# Side-chain replacements in a nanobody against a PqqD family protein

The target was a PqqD family protein from Sphingomonas.

Target sequence: MSADNPTFVRARDLLEAELGDELVALDARDGLCFGFNDVATAIWRQLATPTALSDLVDHLVADYDVTPTQCREDVSAALEIMAEHRLIRTI

Starting nanobody, numbered sequentially rather than by an antibody scheme: QVQLQESGGGLVQAGGSLRLSCAASGTTYSINIVGWYRQAPGKERELVAGITSNGSTLYADSVKSRFTISRDNAKNTVYLQMNSLKPEDTAVYYCAAWRGSGVSPGYWGQGTQVTVSS

This is the structural model for those sequences.
């Protein structure tokens, strides 16, 4: 839809800790904790500001040895899980 | 599902040592990150130490050089060696674990009390 290139932003404030290229995070309000692998961490960092899907894919393709199609699939899968846990919202 | 069981807490005098264990059971094959949090009364839960499956570690500034996190994959167990303990280390210590794919919600243990007396 217009959601072919949706814009996402963080929807939770987390207490974060970096472990190598990965991240662990705690929402102190409800006690939920989350782990982010290296790709998810990179996505999460970009989403400190509203960021379109295409821009996320462009950033990650530049940093990883993957095709743009595979990158978009991986980014979209990570975003679905983040949305499921209310870590992000669309604008 | 993953179950985490902490052990090794207790009462210790300042300057002493304790070793906490976090044993994981259940569907543990994809656990990638294990961490120790602590929560003192009236305070927020804070990350103390973490370890990834490839051995990367993190320590809170307040425990650096005194605490060591380590992992025994054969036993599905992560340890927190706590040396030079201080009364300010008194808290309930919680183990947490995360799977390595994408974004994963964490699993918590029940917590183990550590009390450091002066």
């Amino acid at each position: 839809m217009s959601a072919d290139n949706p814009t996402f932003v963080r929807a939770r404030d987390l207490l974060e800790a970096e472990l190598g290229d990965e991240l662990v995070a705690l929402d102190a309000r409800d006690g939920l904790c989350f782990g982010f692998n290296d790709v998810a961490t990179a996505i999460w960092r970009q989403l400190a500001t509203p960021t379109a899907l295409s821009d996320l894919v462009d950033h990650l393709v530049a940093d990883y040895d993957v095709t743009p199609t595979q990158c978009r699939e991986d980014v979209s899968a990570a975003l679905e899980i983040m949305a499921e846990h209310r870590l992000i919202r669309t604008i | 599902q993953v179950q985490l069981q902490e052990s090794g807490g207790g009462l210790v005098q300042a300057g002493g040592s304790l070793r906490l264990s976090c044993a994981a059971s259940g569907t543990t094959y994809s656990i990638n990150i294990v961490g120790w949090y602590r929560q003192a009364p009236g305070k927020e839960r804070e990350l103390v130490a973490g370890i990834t499956s490839n051995g990367s570690t993190l320590y809170a500034d307040s425990v650096k050089s005194r605490f060591t996190i380590s992992r025994d994959n054969a036993k599905n167990t992560v340890y927190l060696q706590m040396n030079s303990l201080k009364p300010e280390d008194t808290a309930v210590y919680y183990c947490a674990a995360w799977r390595g794919s994408g974004v994963s919600p964490g699993y918590w243990g029940q917590g183990t009390q550590v009390t450091v007396s002066s």

All structures and binding outcomes here were computed predictions, not laboratory measurements.

## 1. V103I

In the binder's CDR3, V103 rested against target F36 and M82. It seemed from the prediction that V103I left affinity lower. The mutant could not be placed reliably on the target, so the reason was uncertain, although a snug hydrophobic site might have lacked room for an extra carbon. Valine was kept.

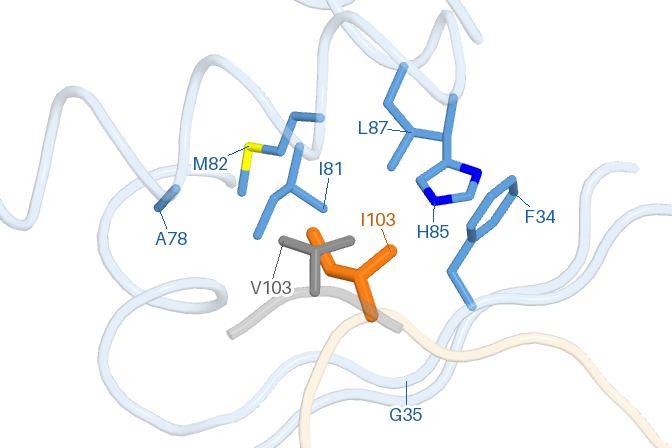
V103I near target F34, I81, M82 and H85, with the old side chain gray, the new one orange and target residues blue. These views use one predicted model apiece and draw its polar contacts as dashes; the text counts only contacts that most of the models share.

## 2. I33L/G102R/S104Y

Binder I33, in CDR1, touched target E22 and V24, while G102 and S104 in CDR3 made backbone-to-backbone hydrogen bonds with target N37 and G35, respectively. Here the replacements lowered predicted binding and were dropped.

The backbone bonds survived. Binder L33 met target L19 and V24, and R102 reached the target helix at A77, A78 and I81. Y104 lay against target G35 and hydrogen-bonded to E22, which lost its bond to binder N32. That exchange may have been costly, but the contacts did not clearly explain the decline.

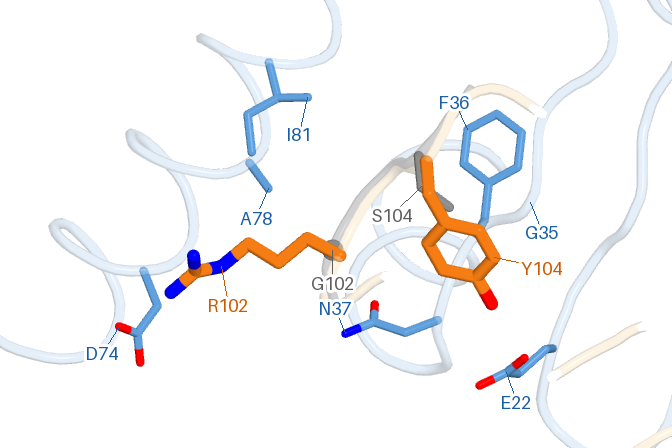
G102R and S104Y with target E22, G35, N37, A78 and I81.

## 3. G102H/V103L

Binder G102 paired with the backbone of target N37, and V103 sat against target F36 and M82. Predicted affinity for G102H/V103L was severely compromised, and the parent sequence stood. No trustworthy binding geometry emerged. Leucine may have fitted the valine site poorly, though its effect could not be separated from that of histidine.

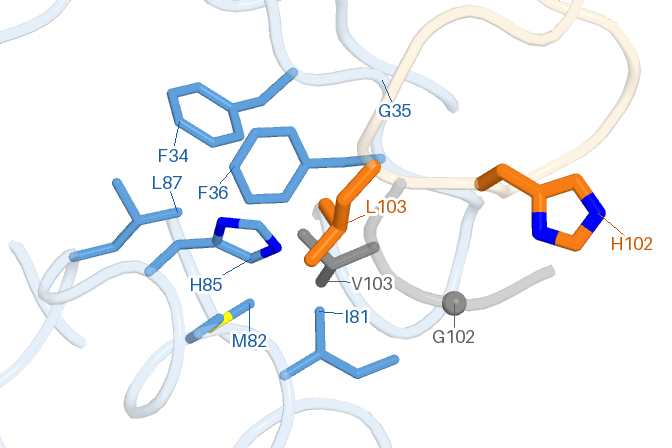
V103L and G102H beside target F34, F36, I81 and M82.

## 4. L58M/W98Y/V103K

Binder L58, in CDR2, touched target A17 and L19. In CDR3, W98 covered target V24, C33, F34 and G35 and hydrogen-bonded to the F34 backbone, while V103 met F36 and M82. Much weaker binding was computed for this mutant, which was discarded. Its position on the target was unresolved. Burying a lysine charge among hydrophobic residues and shrinking the tryptophan ring were both plausible costs.

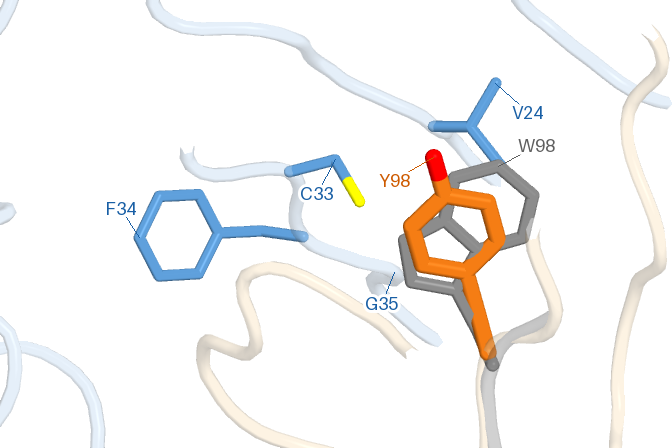
W98Y, laid onto the parent's pose, with target V24, C33, F34 and G35.

## 5. L58I

This replacement moved the branch point of binder L58, which lay against target A17 and L19. Following L58I, the target was expected to be bound less well than by the parent sequence, so leucine stayed. There were no dependable new contacts to inspect. Branching next to the backbone may have suited this position less than a slimmer side-chain base.

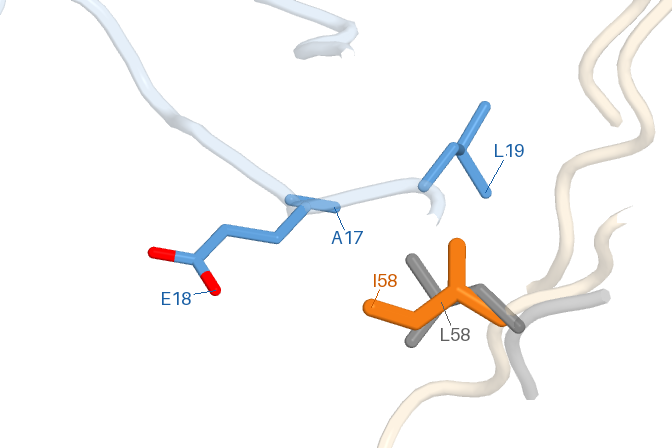
L58I beside target A17, E18 and L19.

## 6. I33L/T57V/G102L

Binder I33 contacted target E22 and V24, T57 in CDR2 grazed target L19, and G102 bonded to the target's N37 backbone. The model indicated impaired binding for I33L/T57V/G102L, and none was kept. The complex was too uncertain to explain why. I33L had also appeared in mutant 2, but was isolated in neither.

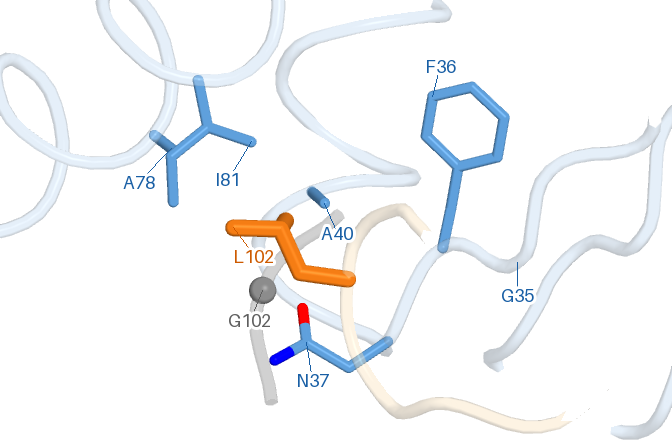
G102L near target N37, A40, A78 and I81.

## 7. P105L

In the binder's CDR3, P105 leaned on target H85. P105L appeared to leave predicted affinity higher, and it entered the parent sequence. Leucine lay against L32 and F34 on the target strand that paired with CDR3. Its longer hydrophobic side chain probably covered this surface better, and removing the proline ring may have eased the pairing.

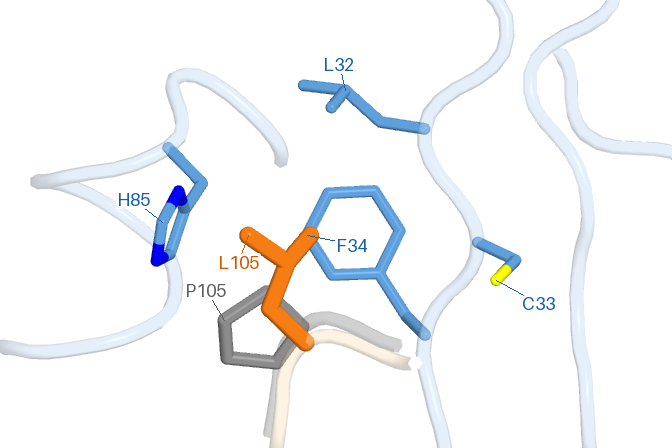
P105L with target L32, C33, F34 and H85.

## 8. L58K

Binder L58 touched target A17 and L19. Here L58K raised modelled binding and was carried forward. Lysine kept the contact with L19 but not with A17, so the contacts alone did not explain the gain. Unlike isoleucine, it offered a flexible, unbranched chain and a positive tip, which may have suited this acidic target, although no salt bridge was seen.

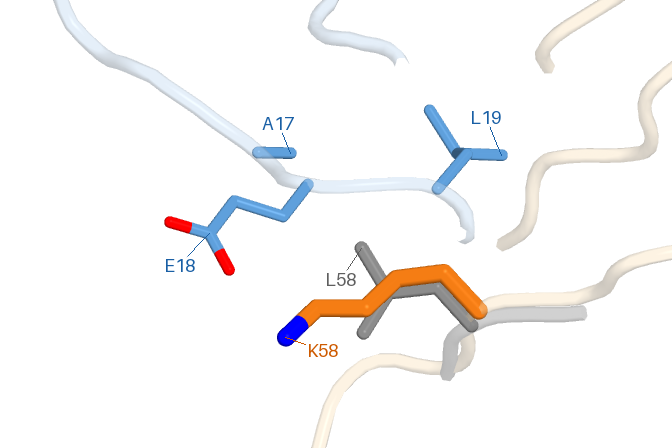
L58K alongside target A17, E18 and L19.

## 9. N32Y/S104T/G106N

Binder N32, in CDR1, hydrogen-bonded to target E22, while S104 and G106 paired with the backbones of target G35 and C33. Computed affinity for N32Y/S104T/G106N fell sharply, and the mutant was rejected. It had no reliable docked arrangement. Bulkier residues might have disturbed the strand pairing, or tyrosine might have forfeited the E22 bond.

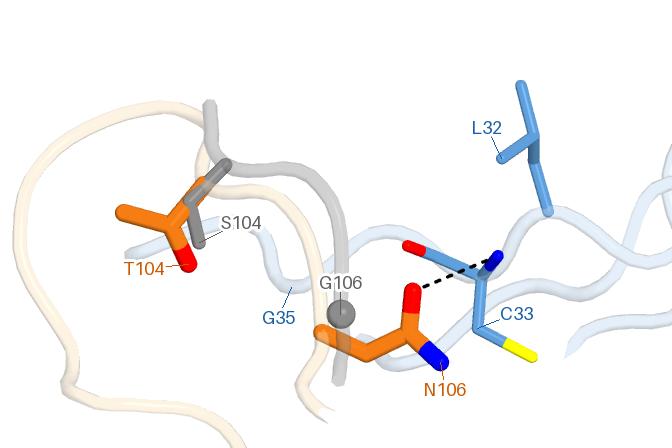
S104T and G106N with target L32, C33 and G35.

## 10. S56A/K58L/W98F

In the binder's CDR2, S56 skimmed target L19 and G20, and K58 touched L19. Binder W98 covered target V24 and C33 through G35, its hydrogen bond now going to the C33 backbone. Far weaker binding was computed for these replacements, so the parent sequence remained.

A56 stayed peripheral, and L58 regained target A17. F98 touched the same residues as tryptophan but, lacking a ring NH, lost the hydrogen bond. That loss probably added to the cost of undoing L58K.

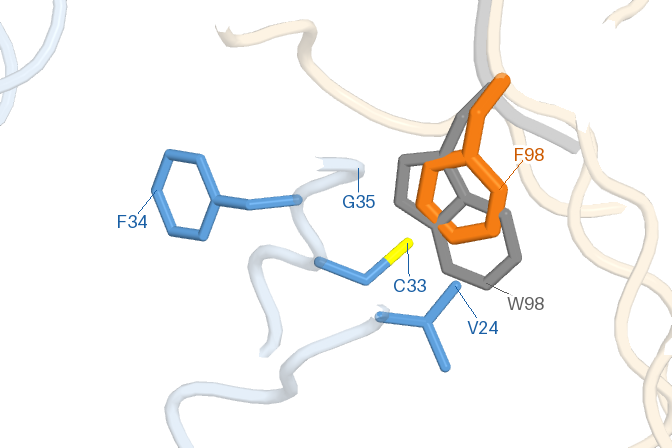
W98F against target V24, C33, F34 and G35.

## 11. G50V/G100D

Binder G50 in CDR2 and G100 in CDR3 only brushed target L19 and N37, respectively. Following G50V/G100D, the target was predicted to be bound far less well than by the parent sequence, which was retained.

V50 pressed against target L19, D100 came close to the similarly negative target E22, and binder I33 lost its E22 contact. Charge repulsion was a likely cause, although crowding by valine could not be excluded.

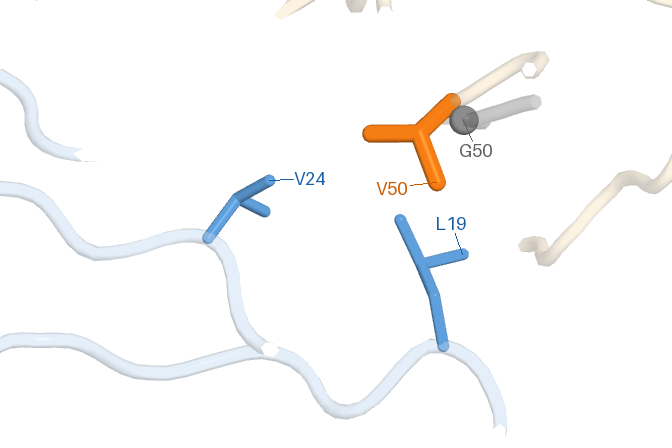
G50V near target L19 and V24.

## 12. V103H

Binder V103 now nestled among target F36, I81 and M82. The model reported greatly impaired binding for V103H, and valine was retained. No convincing complex was obtained. Histidine is larger and more polar than valine, and every mutant with a bigger residue here had lost ground, which suggested a tight hydrophobic pocket.

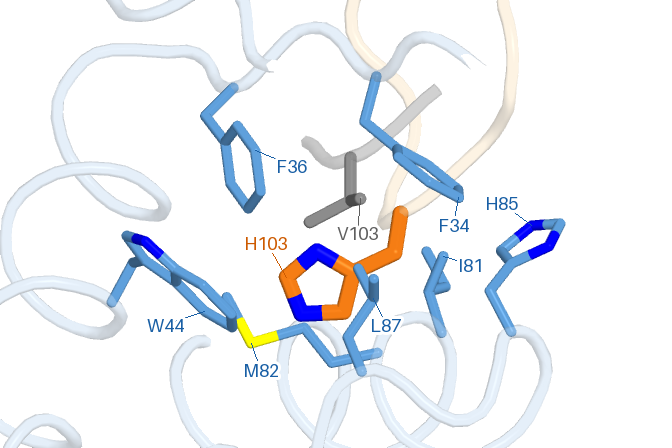
V103H, laid onto the parent's pose, among target F34, F36, I81, M82 and H85.

## 13. W98Y/L105P

Binder W98 lay over target V24 and C33 through G35 and bonded to the C33 backbone, while L105 covered target L32 and F34. W98Y/L105P seemed to leave predicted affinity much lower and was set aside. The mutant's contacts could not be assigned with confidence. Restoring proline reversed an earlier gain, and tyrosine probably could not reproduce the shape and bonding geometry of tryptophan.

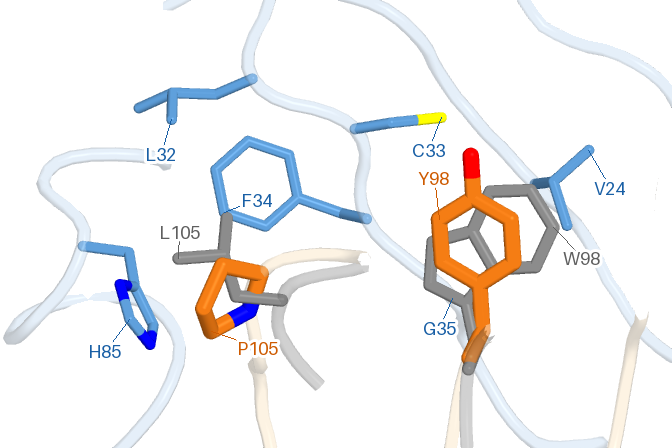
W98Y and L105P, laid onto the parent's pose, with target V24, L32, C33, F34 and H85.

## 14. G100L/S101A/G106A

In the binder's CDR3, G100 and S101 made only glancing contact with target N37, and G106 paired with the target's C33 backbone. Here the replacements raised predicted binding, and all three joined the parent sequence.

L100 spread across target E22, G35, F36 and N37, A101 remained marginal, and A106 kept the backbone bond. Binder V103 gained target F34, while hydrogen bonds from binder N32 to target E22 and from binder W108 to the target's G31 backbone disappeared. Added packing and a less floppy loop may have outweighed those losses, but no single replacement could be credited.

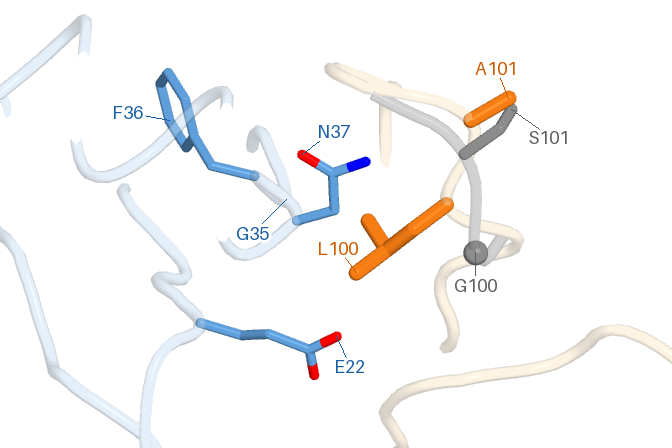
G100L and S101A with target E22, G35, F36 and N37.

## 15. I33V/T52A/G102H

Binder I33 touched target E22 and V24, T52 in CDR2 touched target L19, and G102 paired with target N37. Predicted affinity for I33V/T52A/G102H was essentially unaltered, and the mutant was not adopted.

H102 kept the backbone bond, met target V39 and A78, and hydrogen-bonded to D74. Binder S53 and A101 gained hydrogen bonds to target E22 and N37, respectively. A52 still touched L19, but V33 hardly reached the target. Gains around position 102 may have been offset by looser packing at 33.

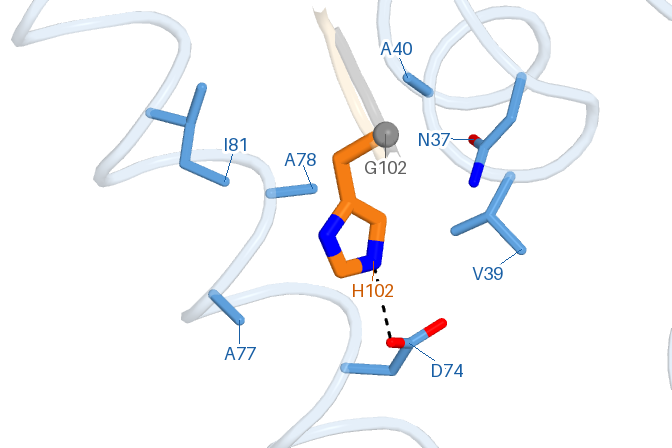
G102H near target N37, V39, D74 and A78.

## 16. S56R

Binder S56 sat at the edge of the interface, just reaching target L19 and G20. About the same binding was computed for S56R, so serine stayed. Arginine made equally faint contact, and its charge apparently found no useful partner.

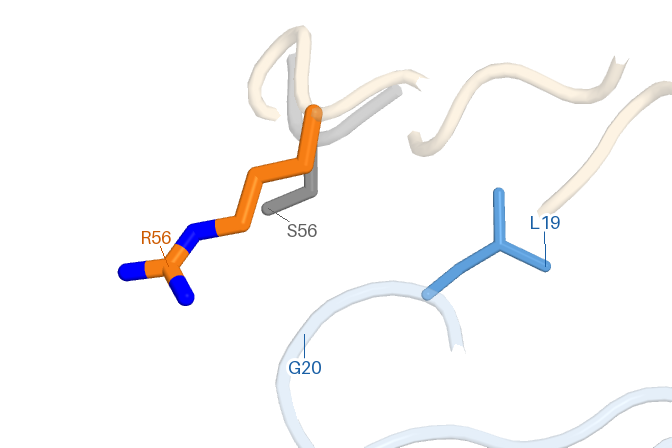
S56R beside target L19 and G20.

## 17. I33M/G102W

Binder I33 lay against target E22 and V24, and G102 offered only its backbone bond to target N37. Following I33M/G102W, the target was expected to be bound better than by the parent sequence, and both replacements were kept.

M33 retained the old contacts and extended to target G35. W102 preserved the backbone bond and settled against target N37 and the helix residues D74, A77 and A78. Binder N32 regained its bond to target E22, and A106 packed against target C33, while L100 drew away from target E22, G35 and F36. The reach of methionine, the broad ring of tryptophan, or both may have produced the gain.

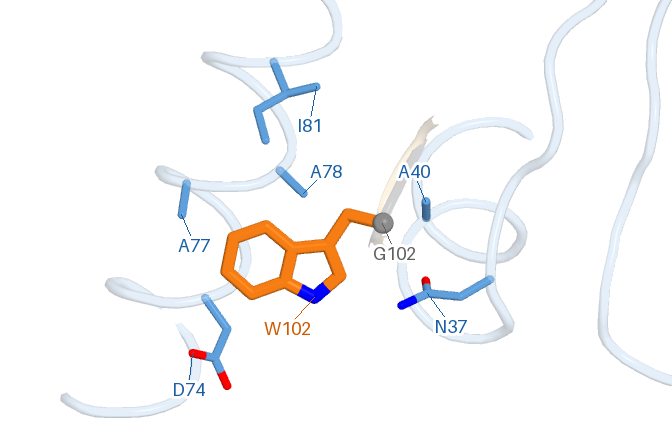
G102W with target N37, D74, A77 and A78.

## The resulting design and what the predictions favored

Mutant 17 was the best design overall, with far better predicted binding than the starting nanobody. It carried I33M/L58K/G100L/S101A/G102W/P105L/G106A.

Final sequence: QVQLQESGGGLVQAGGSLRLSCAASGTTYSINMVGWYRQAPGKERELVAGITSNGSTKYADSVKSRFTISRDNAKNTVYLQMNSLKPEDTAVYYCAAWRLAWVSLAYWGQGTQVTVSS

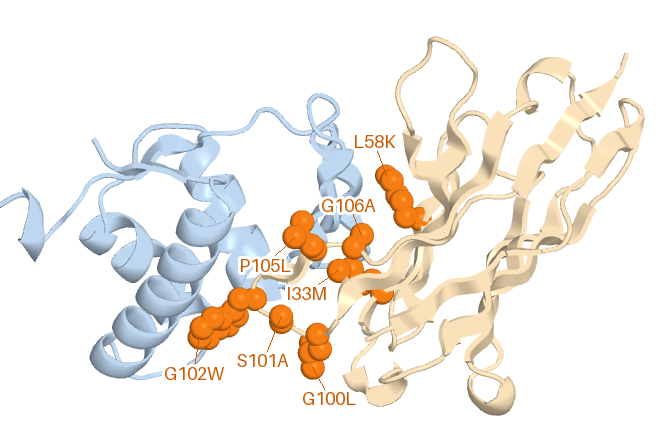
The whole final complex, with the target pale blue, the binder pale orange and side chains that differ from the start as orange spheres.

The predictions favored a CDR3 that paired its backbone at positions 102, 104 and 106 with target N37, G35 and C33. Along this stretch they favored tryptophan at 98, for its broad ring and hydrogen bond, and a small valine at 103, among target F34, F36, I81, M82 and H85. Leucine at 105, over target L32 and F34, and lysine at 58, beside target L19, each improved predicted binding alone. Binder N32 bonded to target E22, and framework residues Y37, L47 and W108 added packing around target V24, L26 and C33.

Methionine at 33 with tryptophan at 102, and leucine at 100 with alanines at 101 and 106, were favored only as groups. The clearest things to avoid were a larger residue at 103 and isoleucine at 58. Combined replacements also argued, less directly, against smaller aromatics at 98, a negative charge near target E22, and anything bulkier than serine at 104 or alanine at 106.